Client: The target is Protein TusC: MKRIAFVFSTVPHGTAAGREGLDALLATSALTDELAVFFIADGVFQLLPGQKPDAVLARDYIATFKLLDLYDIEQCWVCAASLRERGLDPQTPFVVEATPLEADALRRELANYDVILRF

The starting nanobody, numbered sequentially: QVQLQESGGGLVQAGGSLRLSCAASERITDFAAMGWFRQGPGKEREFAAAIRGLGTRTYYADSVKGRFTISRDNDKNTVYLQMNSLKPDDTAVYYCAAQEYYYWGNDFPPSYFDYWGQGTQVTVSS

A model of the two together, with the target as the first chain:
């Protein structure tokens, strides 16, 4: 079974990429537990509460990330450098539990995966 | 409106045990975490224990690790704190608290908790 990394790297609004990534992640989690989620670059904004996707596109997009706990997706990582560059500090609340990793640890963790899907 | 109600406090001799309960008015699975804080005489409120998400991860202050166990019953919307091997230094008002969102540090400062109970007194005599 291939190990799959889901990498969210774009902002939560203005594109369908985050929704497509979340849909693929949830569908895949029903078939395997050998997966992980990574938030890097502008994708770190997807972790913030109160993000509302365009009302035309989706109402519950950000709330849907909370489903990761329900599907037992525990390998959830966030780039610490990306957080600092965007002024997000440990007082910043997240909608899901994500473990910050520095750049070298992040690259090592990604190297454990056979397939990398970017959103 | 979220309400948290503690019970189970009281007077106990050193070496004894108590079990605290915290009943929530909302589903406890909707919170990122629930936990217990305590405030002893002349001391600041300090973290004791927390349980995150659907109950897979627990956290303890060093001063209670190995003696206290946090747990929950999702069907009863209740979080428990089993306190064993109690010491006089454990004398405090114990508060139940809940977080709406996750914080990415490993600290549980009181400012990260959005909802609080009124507290229950635990007194451990020599």
């Amino acid at each position: 079974m291939k190990r799959i990394a889901f990498v969210f790297s774009t902002v939560p609004h203005g594109t369908a990429a985050g929704r497509e990534g979340l849909d693929a992640l949830l569908a895949t989690s029903a078939l395997t537990d050998e997966l992980a989620v990574f938030f890097i670059a502008d994708g770190v904004f997807q972790l913030l509460p109160g993000q509302k996707p365009d009302a035309v596109l989706a109402r519950d997009y950000i709330a849907t990330f909370k489903l990761l706990d329900l599907y037992d997706i525990e390998q959830c990582w966030v780039c610490a450098a990306s957080l600092r560059e965007r002024g997000l500090d440990p007082q910043t609340p997240f909608v899901v539990e994500a473990t910050p990793l520095e750049a070298d640890a992040l690259r090592r963790e990604l190297a454990n995966y056979d397939v990398i899907l970017r959103f | 409106q979220v309400q948290l109600q503690e019970s189970g406090g009281g007077l106990v001799q050193a070496g004894g045990s108590l079990r605290l309960s915290c009943a929530a008015s909302e589903r406890i699975t909707d919170f990122a975490a629930m936990g217990w804080f305590r405030q002893g005489p002349g001391k600041e409120r300090e973290f004791a224990a927390a349980i995150r998400g659907l109950g897979t991860r627990t956290y303890y202050a060093d001063s209670v690790k190995g003696r206290f166990t946090i747990s929950r019953d999702n069907d009863k919307n209740t979080v428990y704190l089993q306190m064993n091997s109690l010491k006089p230094d454990d004398t405090a008002v114990y508060y139940c608290a809940a977080q709406e969102y996750y914080y990415w540090g490993n600290d549980f400062p009181p400012s990260y908790f959005d909802y609080w109970g009124q507290g229950t007194q635990v007194t451990v005599s020599s």

Consultant: All structures and binding effects here are computed predictions, not laboratory measurements.

Client: Binder Arg52, in CDR2, forms a salt bridge with target Glu97. Is Arg52→Trp likely to gain or lose affinity?

Consultant: Likely to lose it. No reliable pose emerges; tryptophan presumably cannot replace the charge pairing.

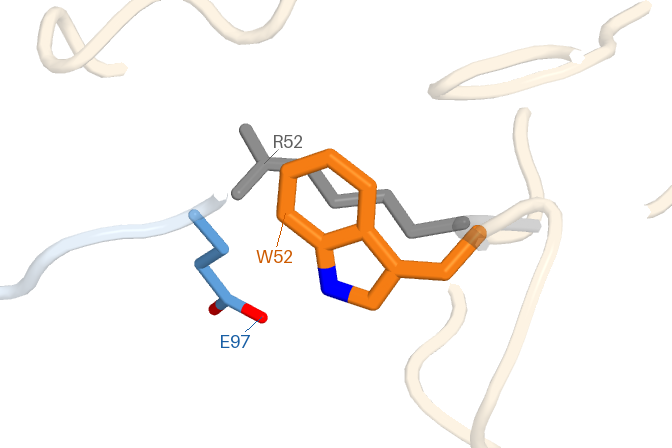
Arg52→Trp near target Glu97, with the old side chain gray, the new orange and target residues blue. Only one of the repeated predictions is pictured each time, with dashes for its possible hydrogen bonds; the text counts only contacts that most of the models share.

Client: In CDR3, Glu100 grazes target Lys66, and Tyr101 rests on target Pro49, Pro93 and Val95. How would you classify Glu100→Pro + Tyr101→Phe?

Consultant: Strongly detrimental in prediction, with an uncertain pose. Proline may distort the loop, but neither substitution is isolated.

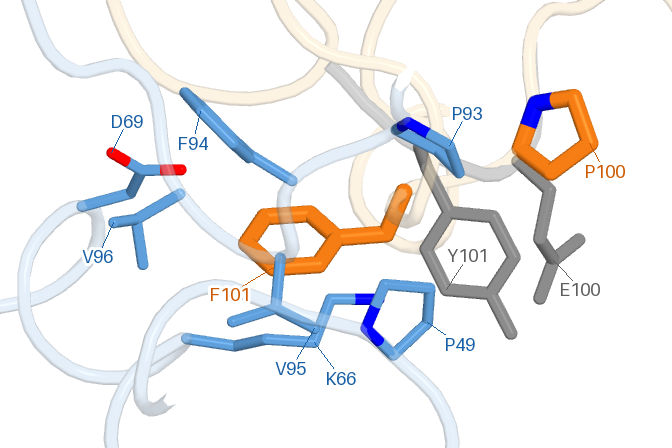
Glu100→Pro + Tyr101→Phe overlaid on the baseline pose, near target Lys66, Pro93 and Val95.

Client: At those same Glu97 and proline-rich contacts, would Arg52→Lys + Tyr101→Phe be worth keeping?

Consultant: Not especially; predicted binding barely changes. Lys52 only brushes Glu97, while Phe101 keeps the tyrosine's partners and adds target Ile62. The hydroxyl looks dispensable, casting suspicion on the earlier proline.

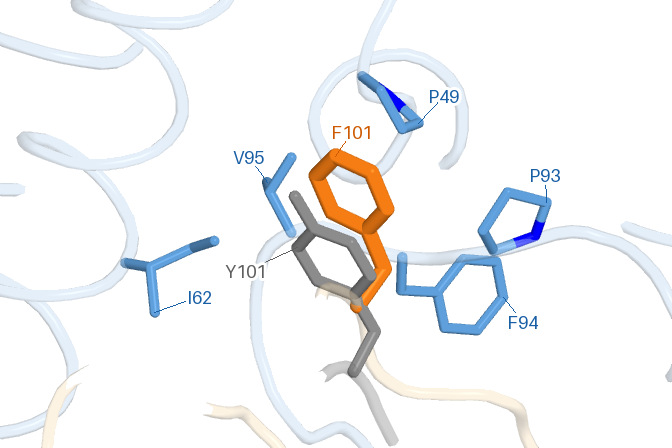
Tyr101→Phe among target Pro49, Ile62, Pro93 and Val95.

Client: CDR2's Thr56 has no stable contact; CDR3's Tyr103 lies against target Gln91, Thr92 and Pro93. Does Thr56→Ser + Tyr103→Phe gain or lose?

Consultant: It likely loses affinity. The model cannot place it reliably, and either substitution could be responsible.

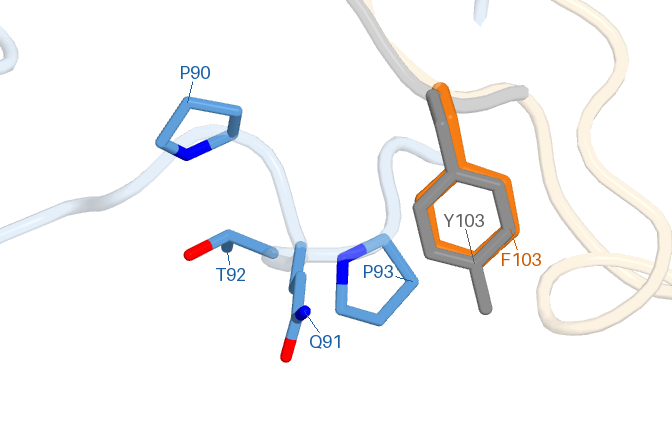
Tyr103→Phe beside target Gln91, Thr92 and Pro93.

Client: How would you classify Arg52→Glu, at the bridge to Glu97?

Consultant: Detrimental, as modelled, with no dependable pose. The two acids would probably repel.

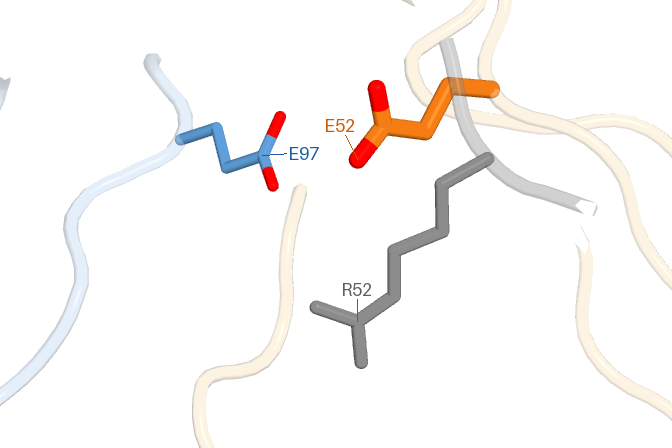
Arg52→Glu near target Glu97.

Client: Would Tyr101→Arg be worth keeping against Pro49, Pro93 and Val95?

Consultant: No, predicted binding declines and the pose is uncertain. A charge seems ill-suited to this nonpolar patch.

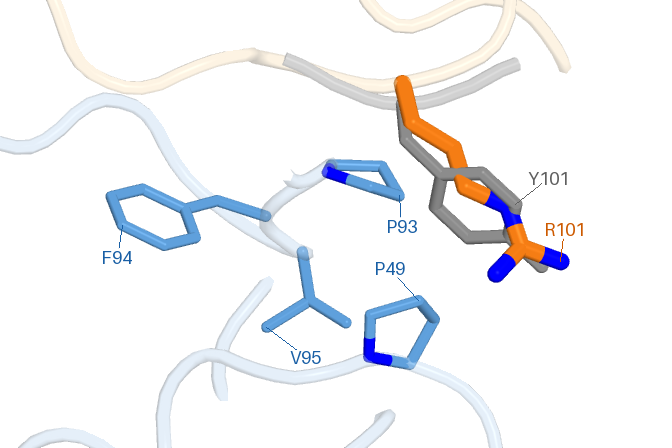
Tyr101→Arg near target Pro49, Pro93 and Val95.

Client: Does Tyr101→Ile gain or lose on that patch?

Consultant: It likely loses much affinity, with no trustworthy pose. Hydrophobicity alone appears insufficient; a flat ring probably fits the prolines better.

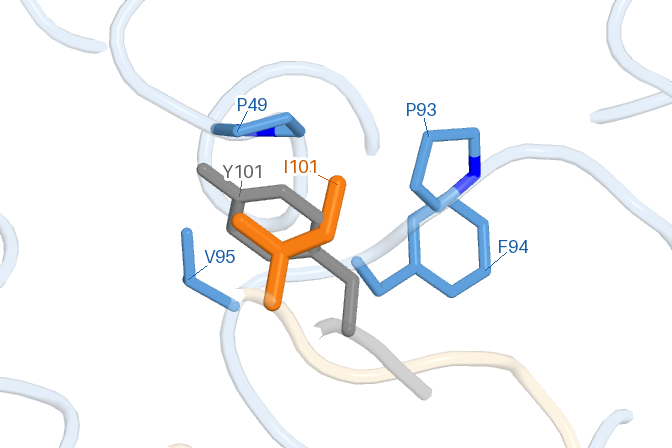
Tyr101→Ile near target Pro49, Pro93 and Val95.

Client: CDR3's Asp107 has no lasting target contact. How would you classify Asp107→Arg?

Consultant: Enhancing, by prediction, so it becomes the baseline. Arg107 makes no stable contact either, but Arg52 adds a bridge to target Asp69 and binder Leu54 reaches target Lys66, while binder Tyr102 loses packing on target Phe94. Positive charge plausibly suits this acidic surface.

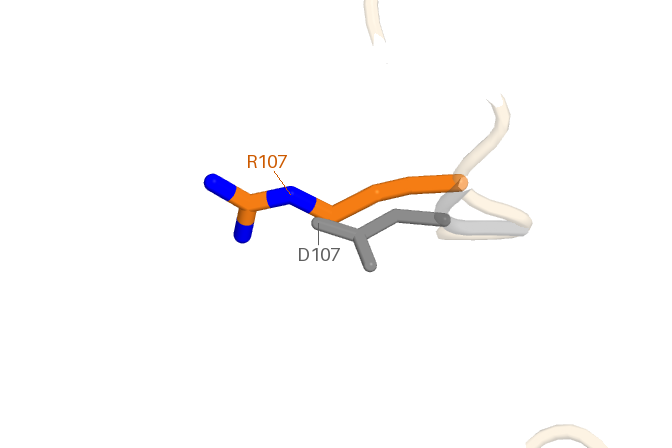
Asp107→Arg, with the old binder overlaid on the new pose and no target residue close enough to draw.

Client: Arg52 now bridges Asp69 and Glu97. Would Arg52→Asn be worth keeping?

Consultant: No, predicted binding falls sharply. Asn52 only hydrogen-bonds to Glu97, and Leu54 leaves target Lys66 and Leu70. A short, neutral side chain apparently cannot hold both acids.

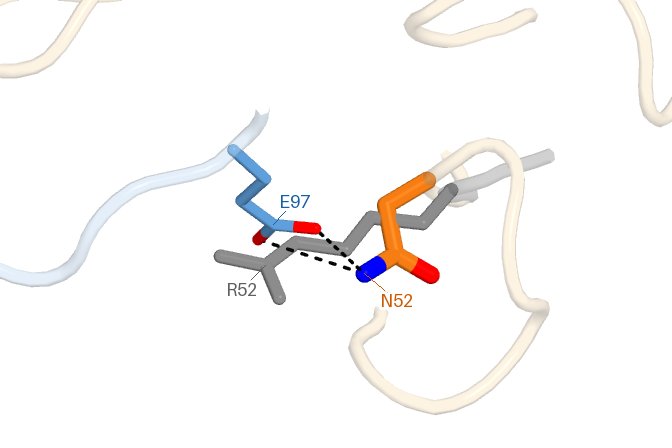
Arg52→Asn near target Glu97, with the old binder overlaid on the new pose.

Client: Tyr103 covers Gln91, Thr92 and Pro93. Does Tyr103→Asp gain or lose?

Consultant: It likely loses affinity. Asp103 just skims target Pro90 and Thr92, probably offering too little packing surface.

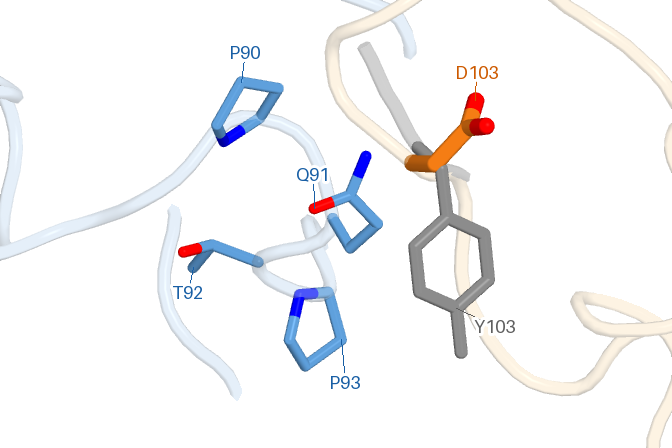
Tyr103→Asp beside target Pro90 through Pro93.

Client: CDR2's Leu54 contacts target Lys66, Asp69 and Leu70; CDR3's Trp104 contacts target Leu83, Leu88, Asp89, Pro90, Phe94 and Pro100. How would you classify Leu54→Ser + Trp104→Gln?

Consultant: Detrimental in the model. Ser54 trades its packing for a hydrogen bond to target Asp72, Gln104 retains only Pro90, Phe94 and Pro100, and Arg52 loses Asp69. Reduced nonpolar contact at either position could explain it.

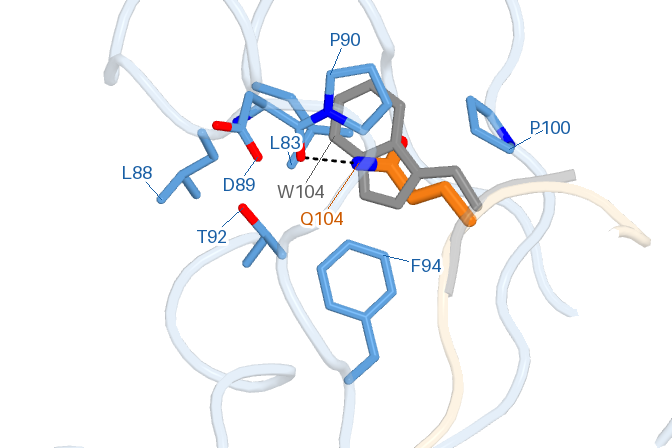
Trp104→Gln among target Leu83, Pro90, Phe94 and Pro100.

Client: CDR3's Gln99 has no stable contact, and Trp104 occupies that same site. Would Gln99→Leu + Trp104→Gln be worth keeping?

Consultant: Yes, predicted binding improves, and both join the baseline. Gln104 hydrogen-bonds to the Asp89 backbone and rests on Pro90, Phe94 and Pro100, while binder Tyr59 reaches Glu97. Leu99 makes no stable contact. Credit cannot be divided, but tryptophan's bulk looks unnecessary here.

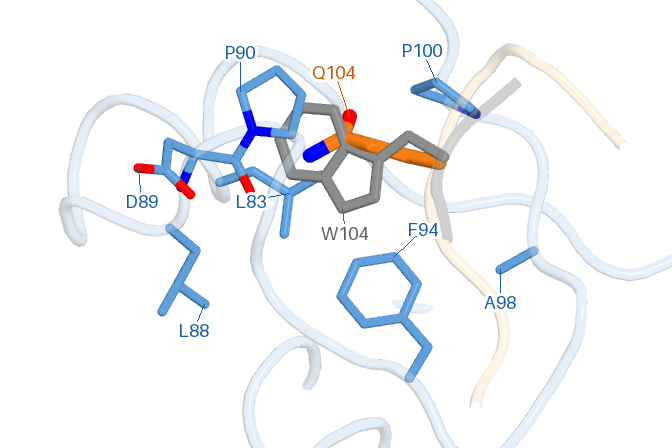
Trp104→Gln among target Asp89, Pro90, Phe94 and Pro100.

Client: CDR3's Tyr112 now grazes target Pro90 and Gln91. Does Tyr112→His gain or lose?

Consultant: It likely gains affinity and is carried forward. His112 has no persistent contact, so the benefit may be indirect: Arg52 adds a bridge to target Glu74 and binder Arg57 engages Asp72, though Tyr59 releases Glu97.

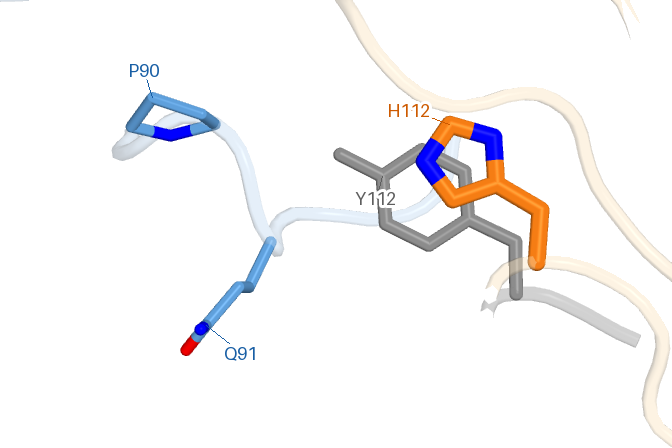
Tyr112→His near target Pro90 and Gln91.

Client: Leu54 still sits on Lys66, Asp69 and Leu70. How would you classify Leu54→Ser alone?

Consultant: Strongly detrimental, as computed. Ser54 touches only Asp69, and Arg52 loses its Glu74 bridge. Leucine probably steadies CDR2 against this helix, which may also explain the earlier Ser54 pairing.

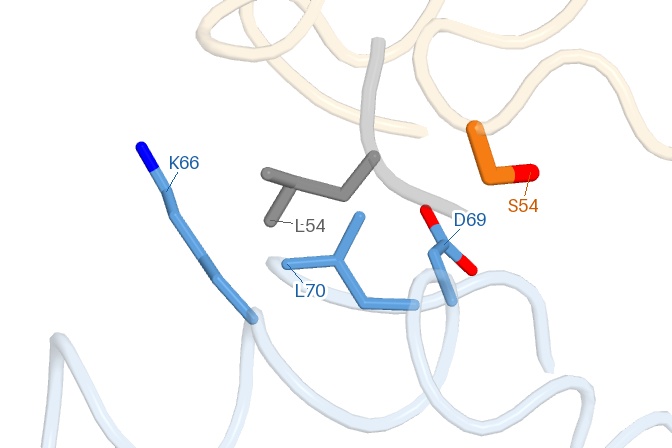
Leu54→Ser beside target Lys66, Asp69 and Leu70.

Client: Would Tyr103→Ala be worth keeping against Gln91, Thr92 and Pro93?

Consultant: No, predicted binding declines. Ala103 has only glancing contact with Pro90 and Thr92. A new backbone hydrogen bond from Gln104 to Pro90 apparently cannot make up for the ring.

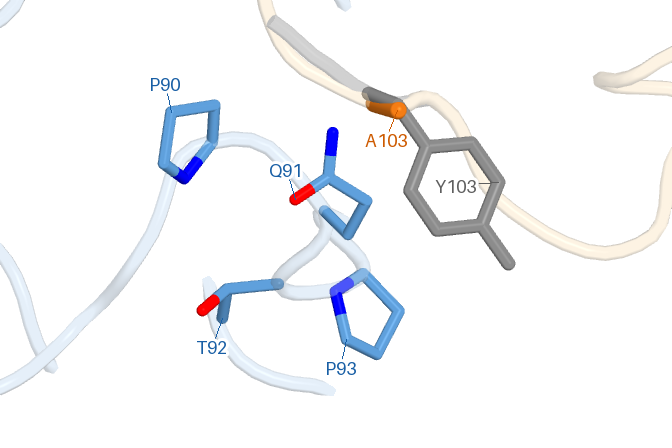
Tyr103→Ala beside target Pro90 through Pro93.

Client: Arg52 bridges Asp69, Glu74 and Glu97. CDR3's Tyr102 hydrogen-bonds to Asp69 and the Phe94 backbone, and contacts target Val95, Val96 and Glu97. Does Arg52→Val + Tyr102→Arg gain or lose?

Consultant: It likely loses heavily, and no credible pose emerges. Removing the bridges and the ring could each contribute.

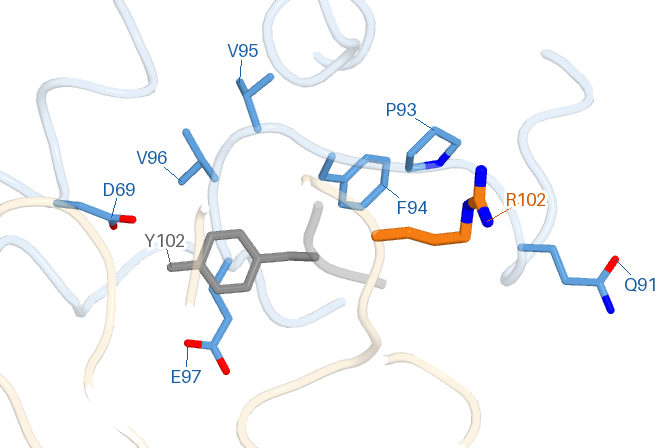
Tyr102→Arg overlaid on the baseline pose, near target Asp69 and Phe94 through Glu97.

Client: How would you classify Leu54→Tyr, against Lys66, Asp69 and Leu70?

Consultant: Strongly detrimental in prediction. Tyr54 contacts target Lys66, Leu67 and Leu70 but misses Asp69, and Arg52 and Tyr59 both lose Glu74. With serine seemingly too small and tyrosine too bulky, fit probably matters.

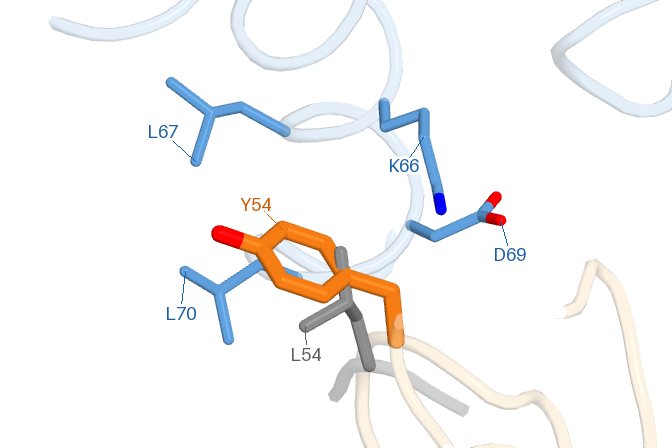
Leu54→Tyr among target Lys66, Leu67, Asp69 and Leu70.

Client: Tyr102 spans Asp69 and Phe94 through Glu97. Would Tyr102→Ser alone be worth keeping?

Consultant: No, predicted binding drops steeply. Ser102 keeps the Phe94 backbone bond and touches Val96 and Glu97, but loses Asp69 and Val95, while Arg52 loses Glu74. Tyrosine's reach probably ties the two target patches together.

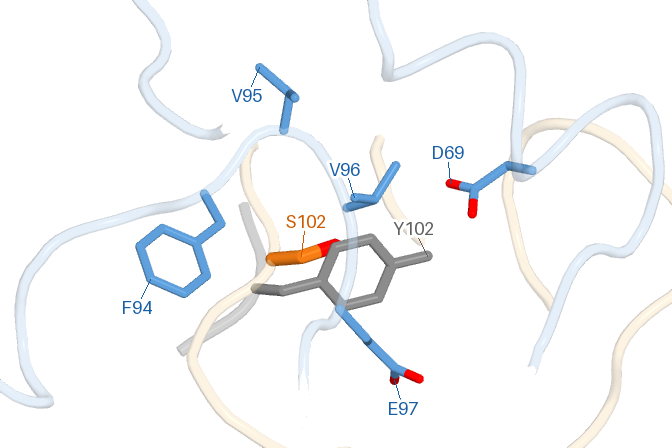
Tyr102→Ser near target Asp69 and Phe94 through Glu97.

Client: Which design is best overall, and what does this target want?

Consultant: The best carries Gln99→Leu + Trp104→Gln + Asp107→Arg + Tyr112→His, with a confidently modelled interface and far better predicted binding than the start: QVQLQESGGGLVQAGGSLRLSCAASERITDFAAMGWFRQGPGKEREFAAAIRGLGTRTYYADSVKGRFTISRDNDKNTVYLQMNSLKPDDTAVYYCAALEYYYQGNRFPPSHFDYWGQGTQVTVSS

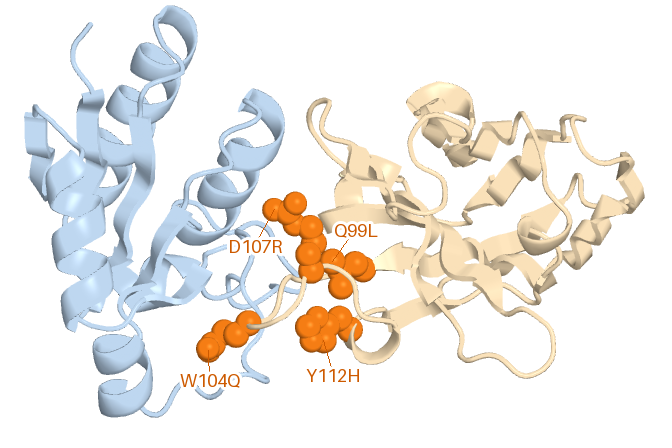
The final complex, with the target pale blue, the binder pale orange and the substituted side chains as orange spheres.

Consultant: The predictions favor positive charge facing the target's acids: binder Arg52 bridges Asp69, Glu74 and Glu97, Arg57 bridges Glu74, and Arg107 pairs with Glu97 in the final model. Binder position 54 prefers leucine against the Lys66–Leu70 helix.

In CDR3, they favor an aromatic ring at 101 for Pro49, Pro93 and Val95, tyrosine at 102 to link Asp69 with the Phe94–Glu97 stretch, and tyrosine at 103 over Gln91–Pro93. Glutamine serves at 104 alongside Leu99, and histidine is preferred to tyrosine at 112.

They argue against neutral or acidic residues at 52, serine or tyrosine at 54, removing the rings at 101–103 and, more tentatively, proline at 100.